The target is toxin HicA from Candidatus Paceibacterota.

Target sequence: MTKRAKRVKKLSTSPENIRFEVLDAILLEHGFICRQPSSGSSHYIYYKKKKQITVPYKRPFIKEVYIKRVRELIEDEKK

Starting nanobody, numbered sequentially along its chain: QVQLVETGGGLVQAGGSLRLSCAASGSVSSVFSYGWFRQAPGKEREFVATIYVGGGSTYYADSVKGRFTISRDNGKNMVYLQMHSLKPEDTAIYYCAAKLRLTPRNPGGDTYWGQGTQVTVSS

All structures and binding effects here are computed, not measured.

Trial 1. What do p.Tyr52Trp in CDR2 and p.Pro107Ala in CDR3 do to the starting binder, the first parent?

Prediction: They are expected to hurt. Binder Tyr52 hydrogen-bonds to target Asp24 and the Glu21 backbone, while binder Pro107 only grazes the target loop from Pro37 to Gly40. The variant cannot be placed reliably, so its contacts are unknown, though bulky tryptophan may be a poor substitute for tyrosine and its hydroxyl. The parent stays until a trial improves on it.

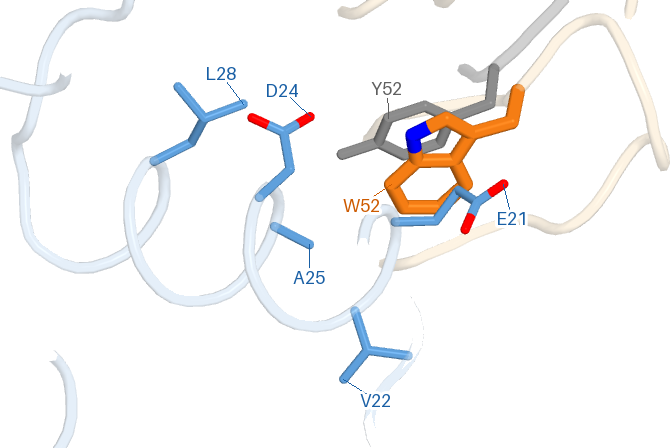
The p.Tyr52Trp site near target Glu21, Asp24 and Ala25, with the old side chain gray, the new one orange and target residues blue. Dashes in these pictures mark polar contacts in a single prediction; the description keeps to bonds found in a majority of the models.

Trial 2. How do p.Arg101Met and p.Thr103Tyr, both in CDR3, affect binding?

Prediction: The pair is expected to help. Neither position makes firm contact before or after, so local contacts do not explain the gain. Elsewhere, binder Ser57 gains a hydrogen bond to target Glu21 and binder Asp62 a salt bridge to target Arg4, while binder Glu44 loses its bridge to target Lys49. Both mutations join the parent.

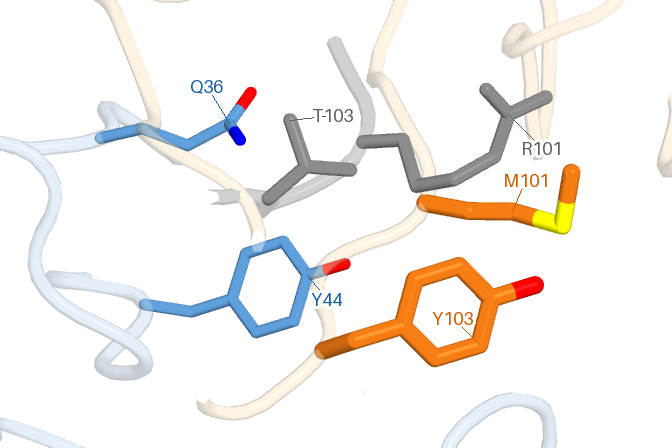
Mutations p.Arg101Met and p.Thr103Tyr, with target Gln36 and Tyr44.

Trial 3. What follows from p.Phe32Leu in CDR1 with p.Leu102Pro in CDR3?

Prediction: Together they are expected to help. Binder Leu32 stays against target Phe20 and trades Glu21 for Tyr57. Binder Pro102 keeps target Ser42 and Tyr44, exchanges Gln36 and His43 for Pro37 and Tyr57, and gives up a backbone hydrogen bond to Tyr44. These compact nonpolar side chains may suit the aromatic patch, and proline may stiffen CDR3, but their contributions cannot be separated. Both are carried forward.

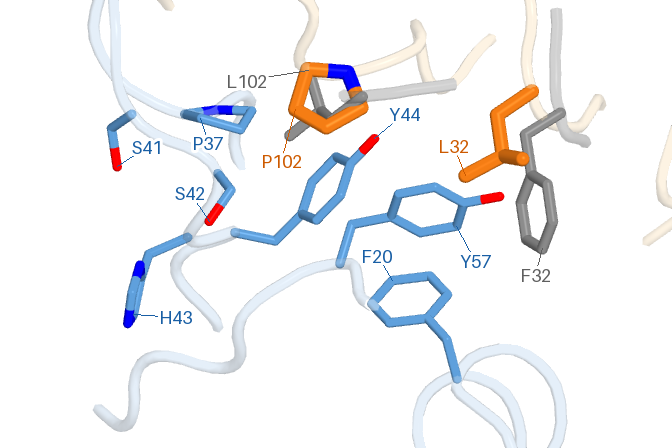
Mutations p.Phe32Leu and p.Leu102Pro, with target Phe20, Pro37, Tyr44 and Tyr57.

Trial 4. What happens with p.Leu100Phe and p.Asn106Ser in CDR3?

Prediction: They are expected to make little difference. Binder Phe100, like leucine, rests against target Gln36 and makes backbone hydrogen bonds to Gln36 and Tyr44. Binder Ser106 bonds to the backbone of target Pro37, where asparagine merely brushed Ser39, but no net benefit appears. The parent is retained.

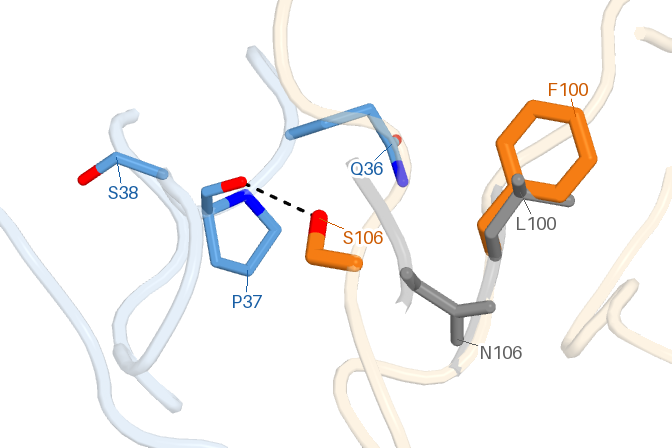
Mutations p.Leu100Phe and p.Asn106Ser, with target Gln36, Pro37 and Ser38.

Trial 5. How does the parent respond to p.Tyr52His in CDR2 and p.Gly109Tyr in CDR3?

Prediction: This is expected to hurt badly. Binder His52 lies against target Phe20 and Glu21 but lacks tyrosine's hydrogen bond to Asp24, perhaps because it is shorter. Binder Tyr109 preserves glycine's backbone bond to target Gln36. The missing Asp24 bond is a plausible cause, although replacing a flexible glycine could also strain the loop.

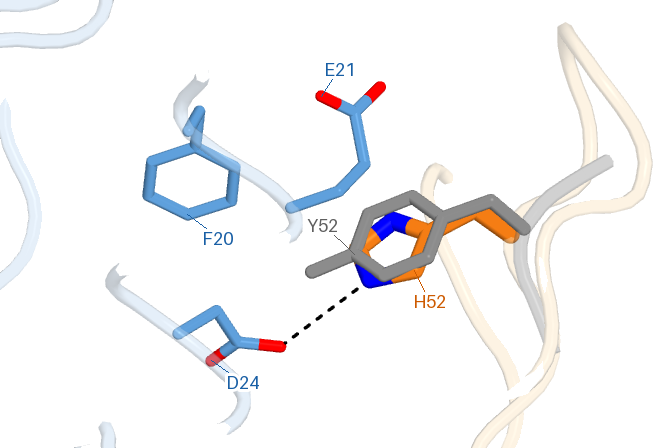
The p.Tyr52His site, with target Phe20, Glu21 and Asp24.

Trial 6. What is the effect of p.Lys99Leu and p.Tyr103Ser in CDR3?

Prediction: They are expected to hurt greatly. Binder Lys99 lies against target Phe20, Cys34 and Tyr44 and forms a salt bridge with Asp24. Leucine keeps the packing but has no charge for the bridge, and the binder shifts on the target. Binder position 103 has no stable contact in either form, which points to the lost charge as the likelier cause.

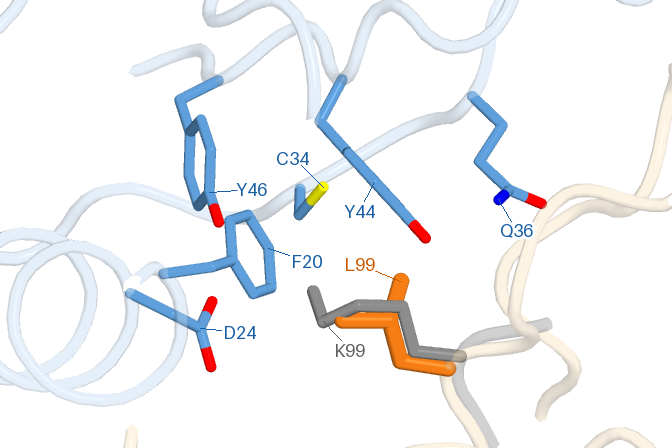
The p.Lys99Leu site, with target Phe20, Asp24, Cys34 and Tyr44.

Trial 7. What if CDR3 takes p.Leu100Met and p.Gly108Ile?

Prediction: The combination is expected to hurt considerably. Binder Met100 keeps the backbone bond to target Tyr44 but loses both the bond and the packing with Gln36. Binder Ile108 settles against target Ser38, which glycine only skimmed. Since the Gln36 contacts survive in the neutral trial 4, their loss may matter, but so may a branched side chain in place of glycine.

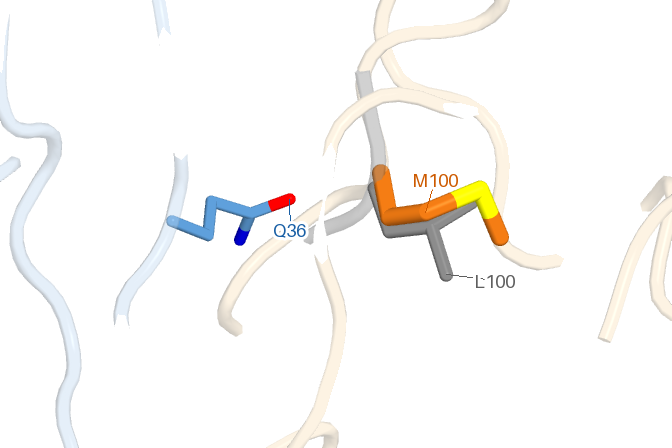
The p.Leu100Met site, with target Gln36.

Trial 8. How do p.Lys99Asn and p.Met101Trp in CDR3 fare?

Prediction: They are expected to hurt severely. Short, neutral Asn99 in the binder loses lysine's bridge to target Asp24 and its packing, leaving only faint contact with Cys34 and Gln36. Binder Trp101 leans on target Tyr57, as methionine does in the parent. The damage therefore probably arises at position 99.

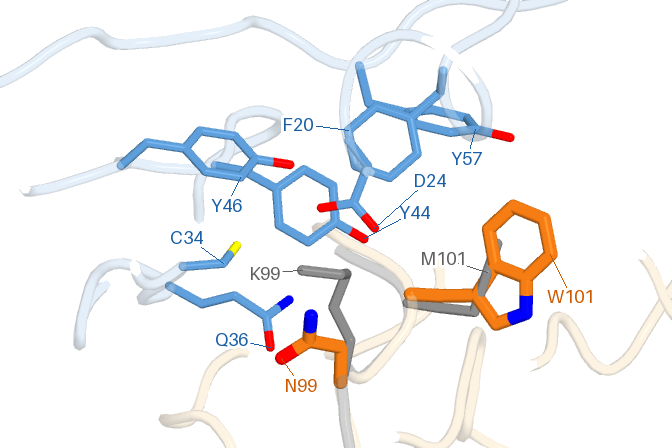
Mutations p.Lys99Asn and p.Met101Trp, with target Asp24, Cys34, Tyr44 and Tyr57.

Trial 9. What comes of p.Pro102Val and p.Asp110Glu in CDR3?

Prediction: These are expected to hurt a great deal. Binder Glu110 keeps aspartate's salt bridge to target Arg35. Binder Val102 retains target Ser42, Tyr44 and Tyr57, loses Pro37 and restores the backbone bond to Tyr44. Meanwhile, binder Leu32 and Met101 both leave target Tyr57. Proline's ring may hold a loop shape that is worth more than the hydrogen bond.

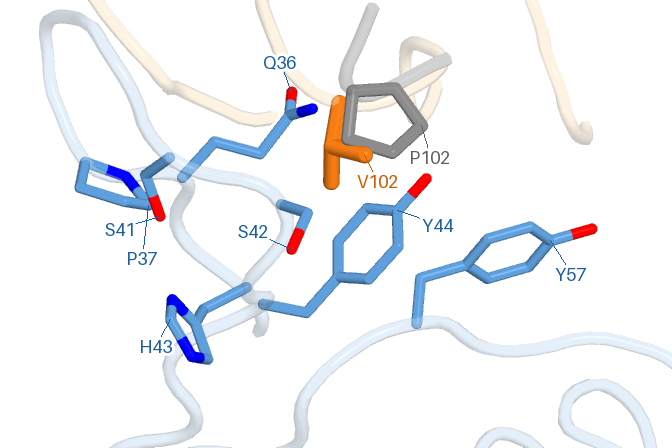
The p.Pro102Val site, with target Pro37, Ser42, Tyr44 and Tyr57.

Trial 10. What do p.Met101Val and p.Pro102Thr do in CDR3?

Prediction: They are expected to hurt sharply. Both binder positions lose target Tyr57, and Thr102 also loses target Pro37 while regaining the backbone bond to Tyr44. Adjacent beta-branched residues may favor a different backbone shape from methionine and proline.

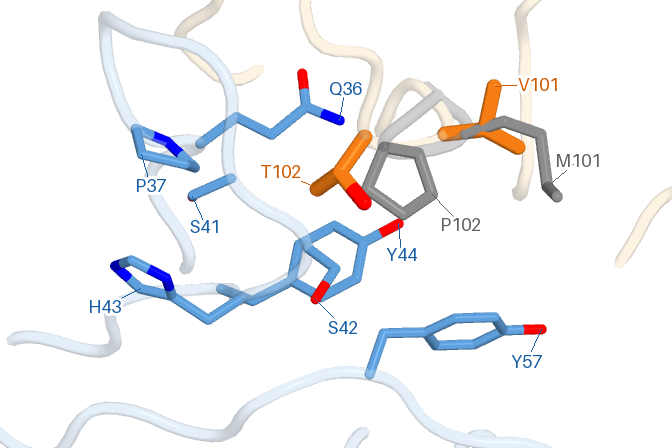
Mutations p.Met101Val and p.Pro102Thr, with target Pro37, Ser42, Tyr44 and Tyr57.

Trial 11. How does binding change with p.Tyr59Gln in CDR2 and p.Lys99Leu in CDR3?

Prediction: The pair is expected to hurt heavily. Binder Tyr59 spreads across target Arg7, Glu21 and Ala25, whereas glutamine meets only Ala25. Binder Leu99 again packs against the target without bridging to its Asp24. Nonpolar contact seems unable to replace that charge pairing, though losing the broad ring may add to the cost.

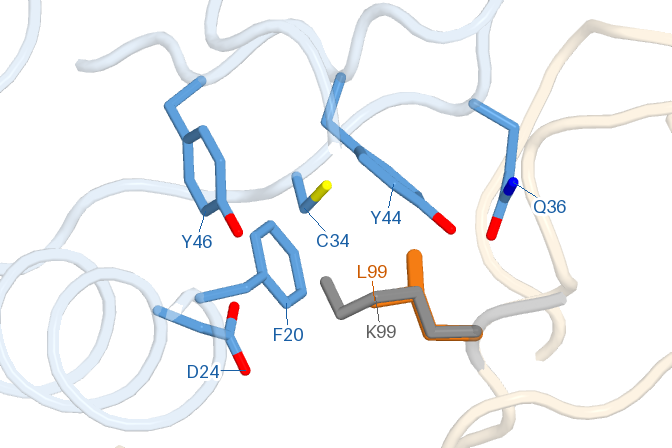
The p.Lys99Leu site, with target Phe20, Asp24, Gln36 and Tyr44.

Trial 12. What results from p.Lys99Glu and p.Pro102Thr in CDR3?

Prediction: They are expected to hurt greatly. No dependable model of the complex emerges. Judging from the parent, glutamate would put a negative charge near target Asp24, turning attraction into repulsion, while threonine removes the rigid ring beside target Tyr44 and Tyr57.

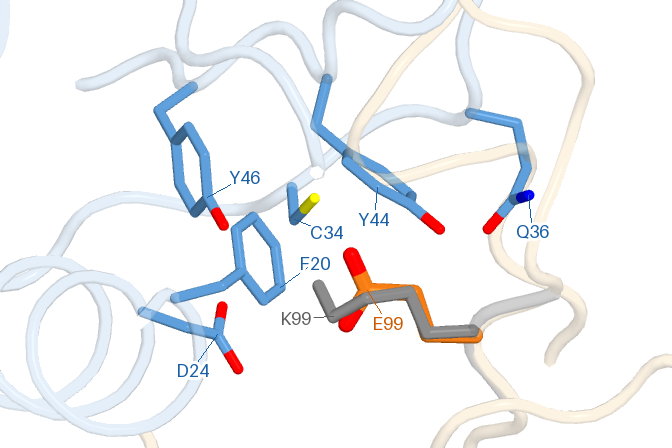
The p.Lys99Glu variant laid onto the parent's pose, with target Asp24, Cys34 and Tyr44.

Trial 13. What about p.Leu32Phe in CDR1 with p.Pro102Val in CDR3?

Prediction: This is expected to hurt badly. Binder Phe32 keeps target Phe20 but moves from Tyr57 back to Glu21. Binder Val102 again loses target Pro37 and bonds to Tyr44, and binder Gly109 loses its backbone bond to target Gln36. Valine has now done poorly alongside different mutations, suggesting that losing proline is the shared problem.

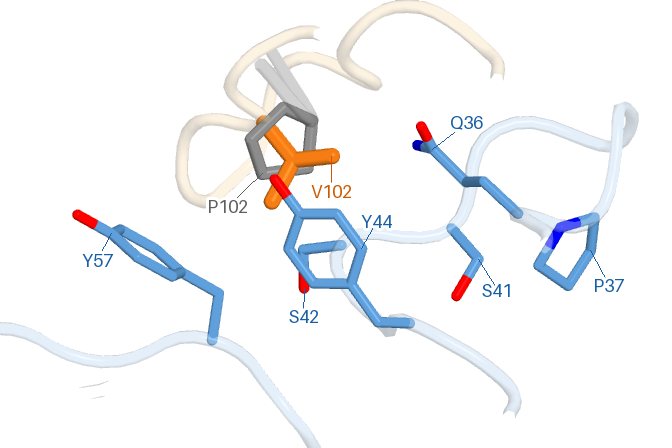
The p.Pro102Val site, with target Gln36, Pro37, Tyr44 and Tyr57.

Trial 14. What is the effect of p.Pro104Gln and p.Arg105Gln in CDR3?

Prediction: They are expected to help. Binder Pro104 only grazed target Ser39 and Gly40, and binder Arg105 had no lasting contact. Now the backbones of binder Tyr103, Gln104 and Gln105 hydrogen-bond to target Ser41, Gly40 and Ser39, respectively. Because these bonds use the binder's main chain, the gain may reflect loop shape more than glutamine's side chain. It comes even though binder Met101 leaves target Tyr57 and binder Pro102 leaves target Pro37, so those contacts appear dispensable. This variant becomes the parent.

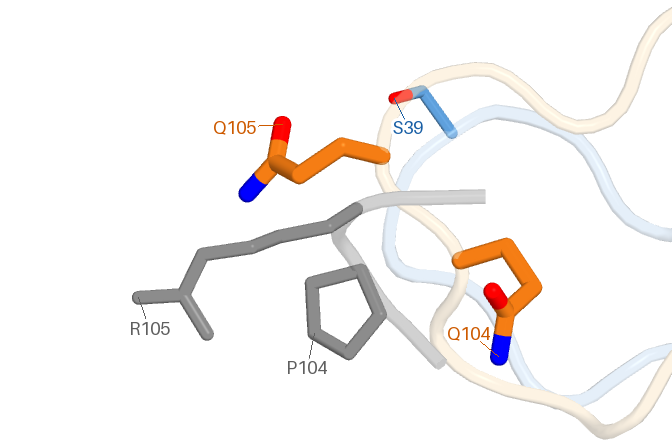
Mutations p.Pro104Gln and p.Arg105Gln near target Ser39, with the old binder laid onto the new pose.

Trial 15. How do p.Lys99Tyr and p.Pro102Met in CDR3 affect the parent?

Prediction: They are expected to hurt severely. The variant's placement is too uncertain to assign contacts. Tyrosine cannot reproduce lysine's salt bridge to target Asp24, and flexible methionine replaces the proline seated on target Ser42, Tyr44 and Tyr57. Either could be responsible.

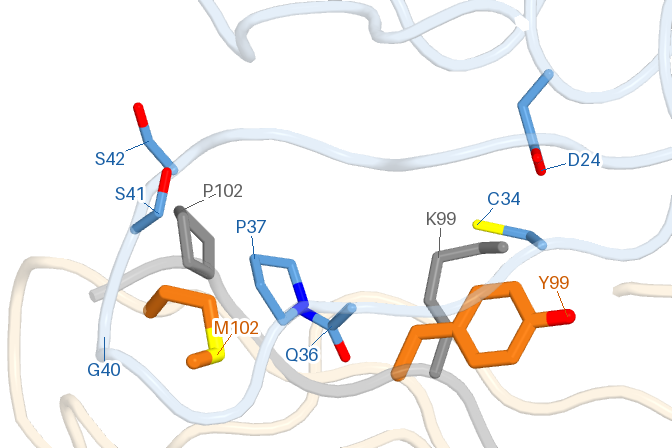
Mutations p.Lys99Tyr and p.Pro102Met, with target Asp24, Cys34, Gln36 and Ser42.

Trial 16. What happens with p.Tyr103Leu and p.Asn106Ser in CDR3?

Prediction: The pair is expected to hurt. In this parent, binder Tyr103 rests on target Ser41 and Ser42 and shares a backbone bond with Ser41. Leucine loses these contacts and only brushes target Gly40. Binder Ser106 bonds to the target Pro37 backbone, as in the neutral trial 4, so losing tyrosine is the likelier cause. The parent stands.

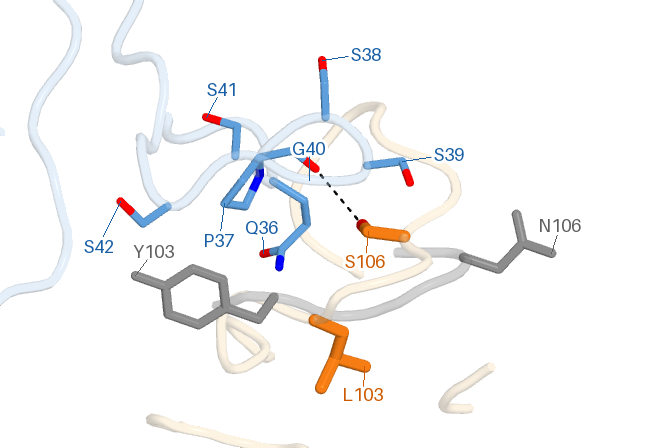
Mutations p.Tyr103Leu and p.Asn106Ser, with the target loop from Gln36 to Ser42.

The best design comes from trial 14 and carries p.Phe32Leu, p.Arg101Met, p.Leu102Pro, p.Thr103Tyr, p.Pro104Gln and p.Arg105Gln. It is predicted to be a far better binder than the start, with a confidently modelled interface.

Final sequence: QVQLVETGGGLVQAGGSLRLSCAASGSVSSVLSYGWFRQAPGKEREFVATIYVGGGSTYYADSVKGRFTISRDNGKNMVYLQMHSLKPEDTAIYYCAAKLMPYQQNPGGDTYWGQGTQVTVSS

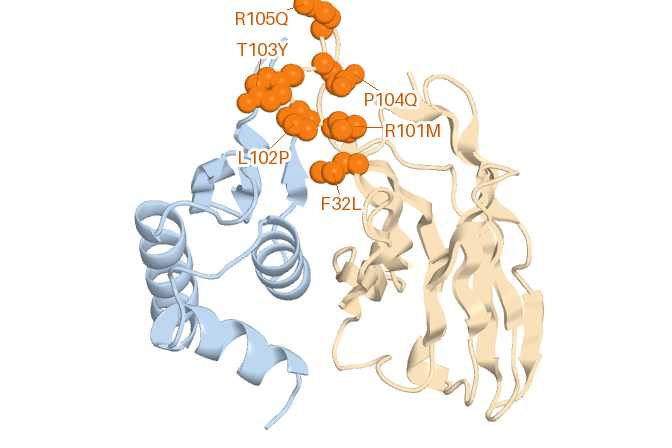
The whole final complex, with the target pale blue, the binder pale orange and side chains that differ from the start as orange spheres.

Against HicA, the predictions favor a binder that engages target Asp24 with both a long, positive Lys99 and a hydrogen-bonding Tyr52. They favor compact nonpolar residues, binder Leu32 and Pro102, on the aromatic patch of target Phe20, Tyr44 and Tyr57. They also favor a CDR3 whose backbone bonds along the target loop from Gln36 to Ser41, with leucine or phenylalanine at 100, tyrosine at 103 and glutamines at 104 and 105. On the target helix, binder Tyr59 covers Glu21 and Ala25, and the untested framework residues Phe37 and Phe47 cover target Leu28.

The predictions disfavor a neutral or acidic residue at binder position 99, histidine or tryptophan at 52, and valine, threonine or methionine at 102, even where a backbone bond is regained. With less evidence, they also argue against methionine at 100, glutamine at 59, leucine at 103 and bulky replacements for Gly108 or Gly109. Because every trial pairs mutations, each preference for a single position remains an inference.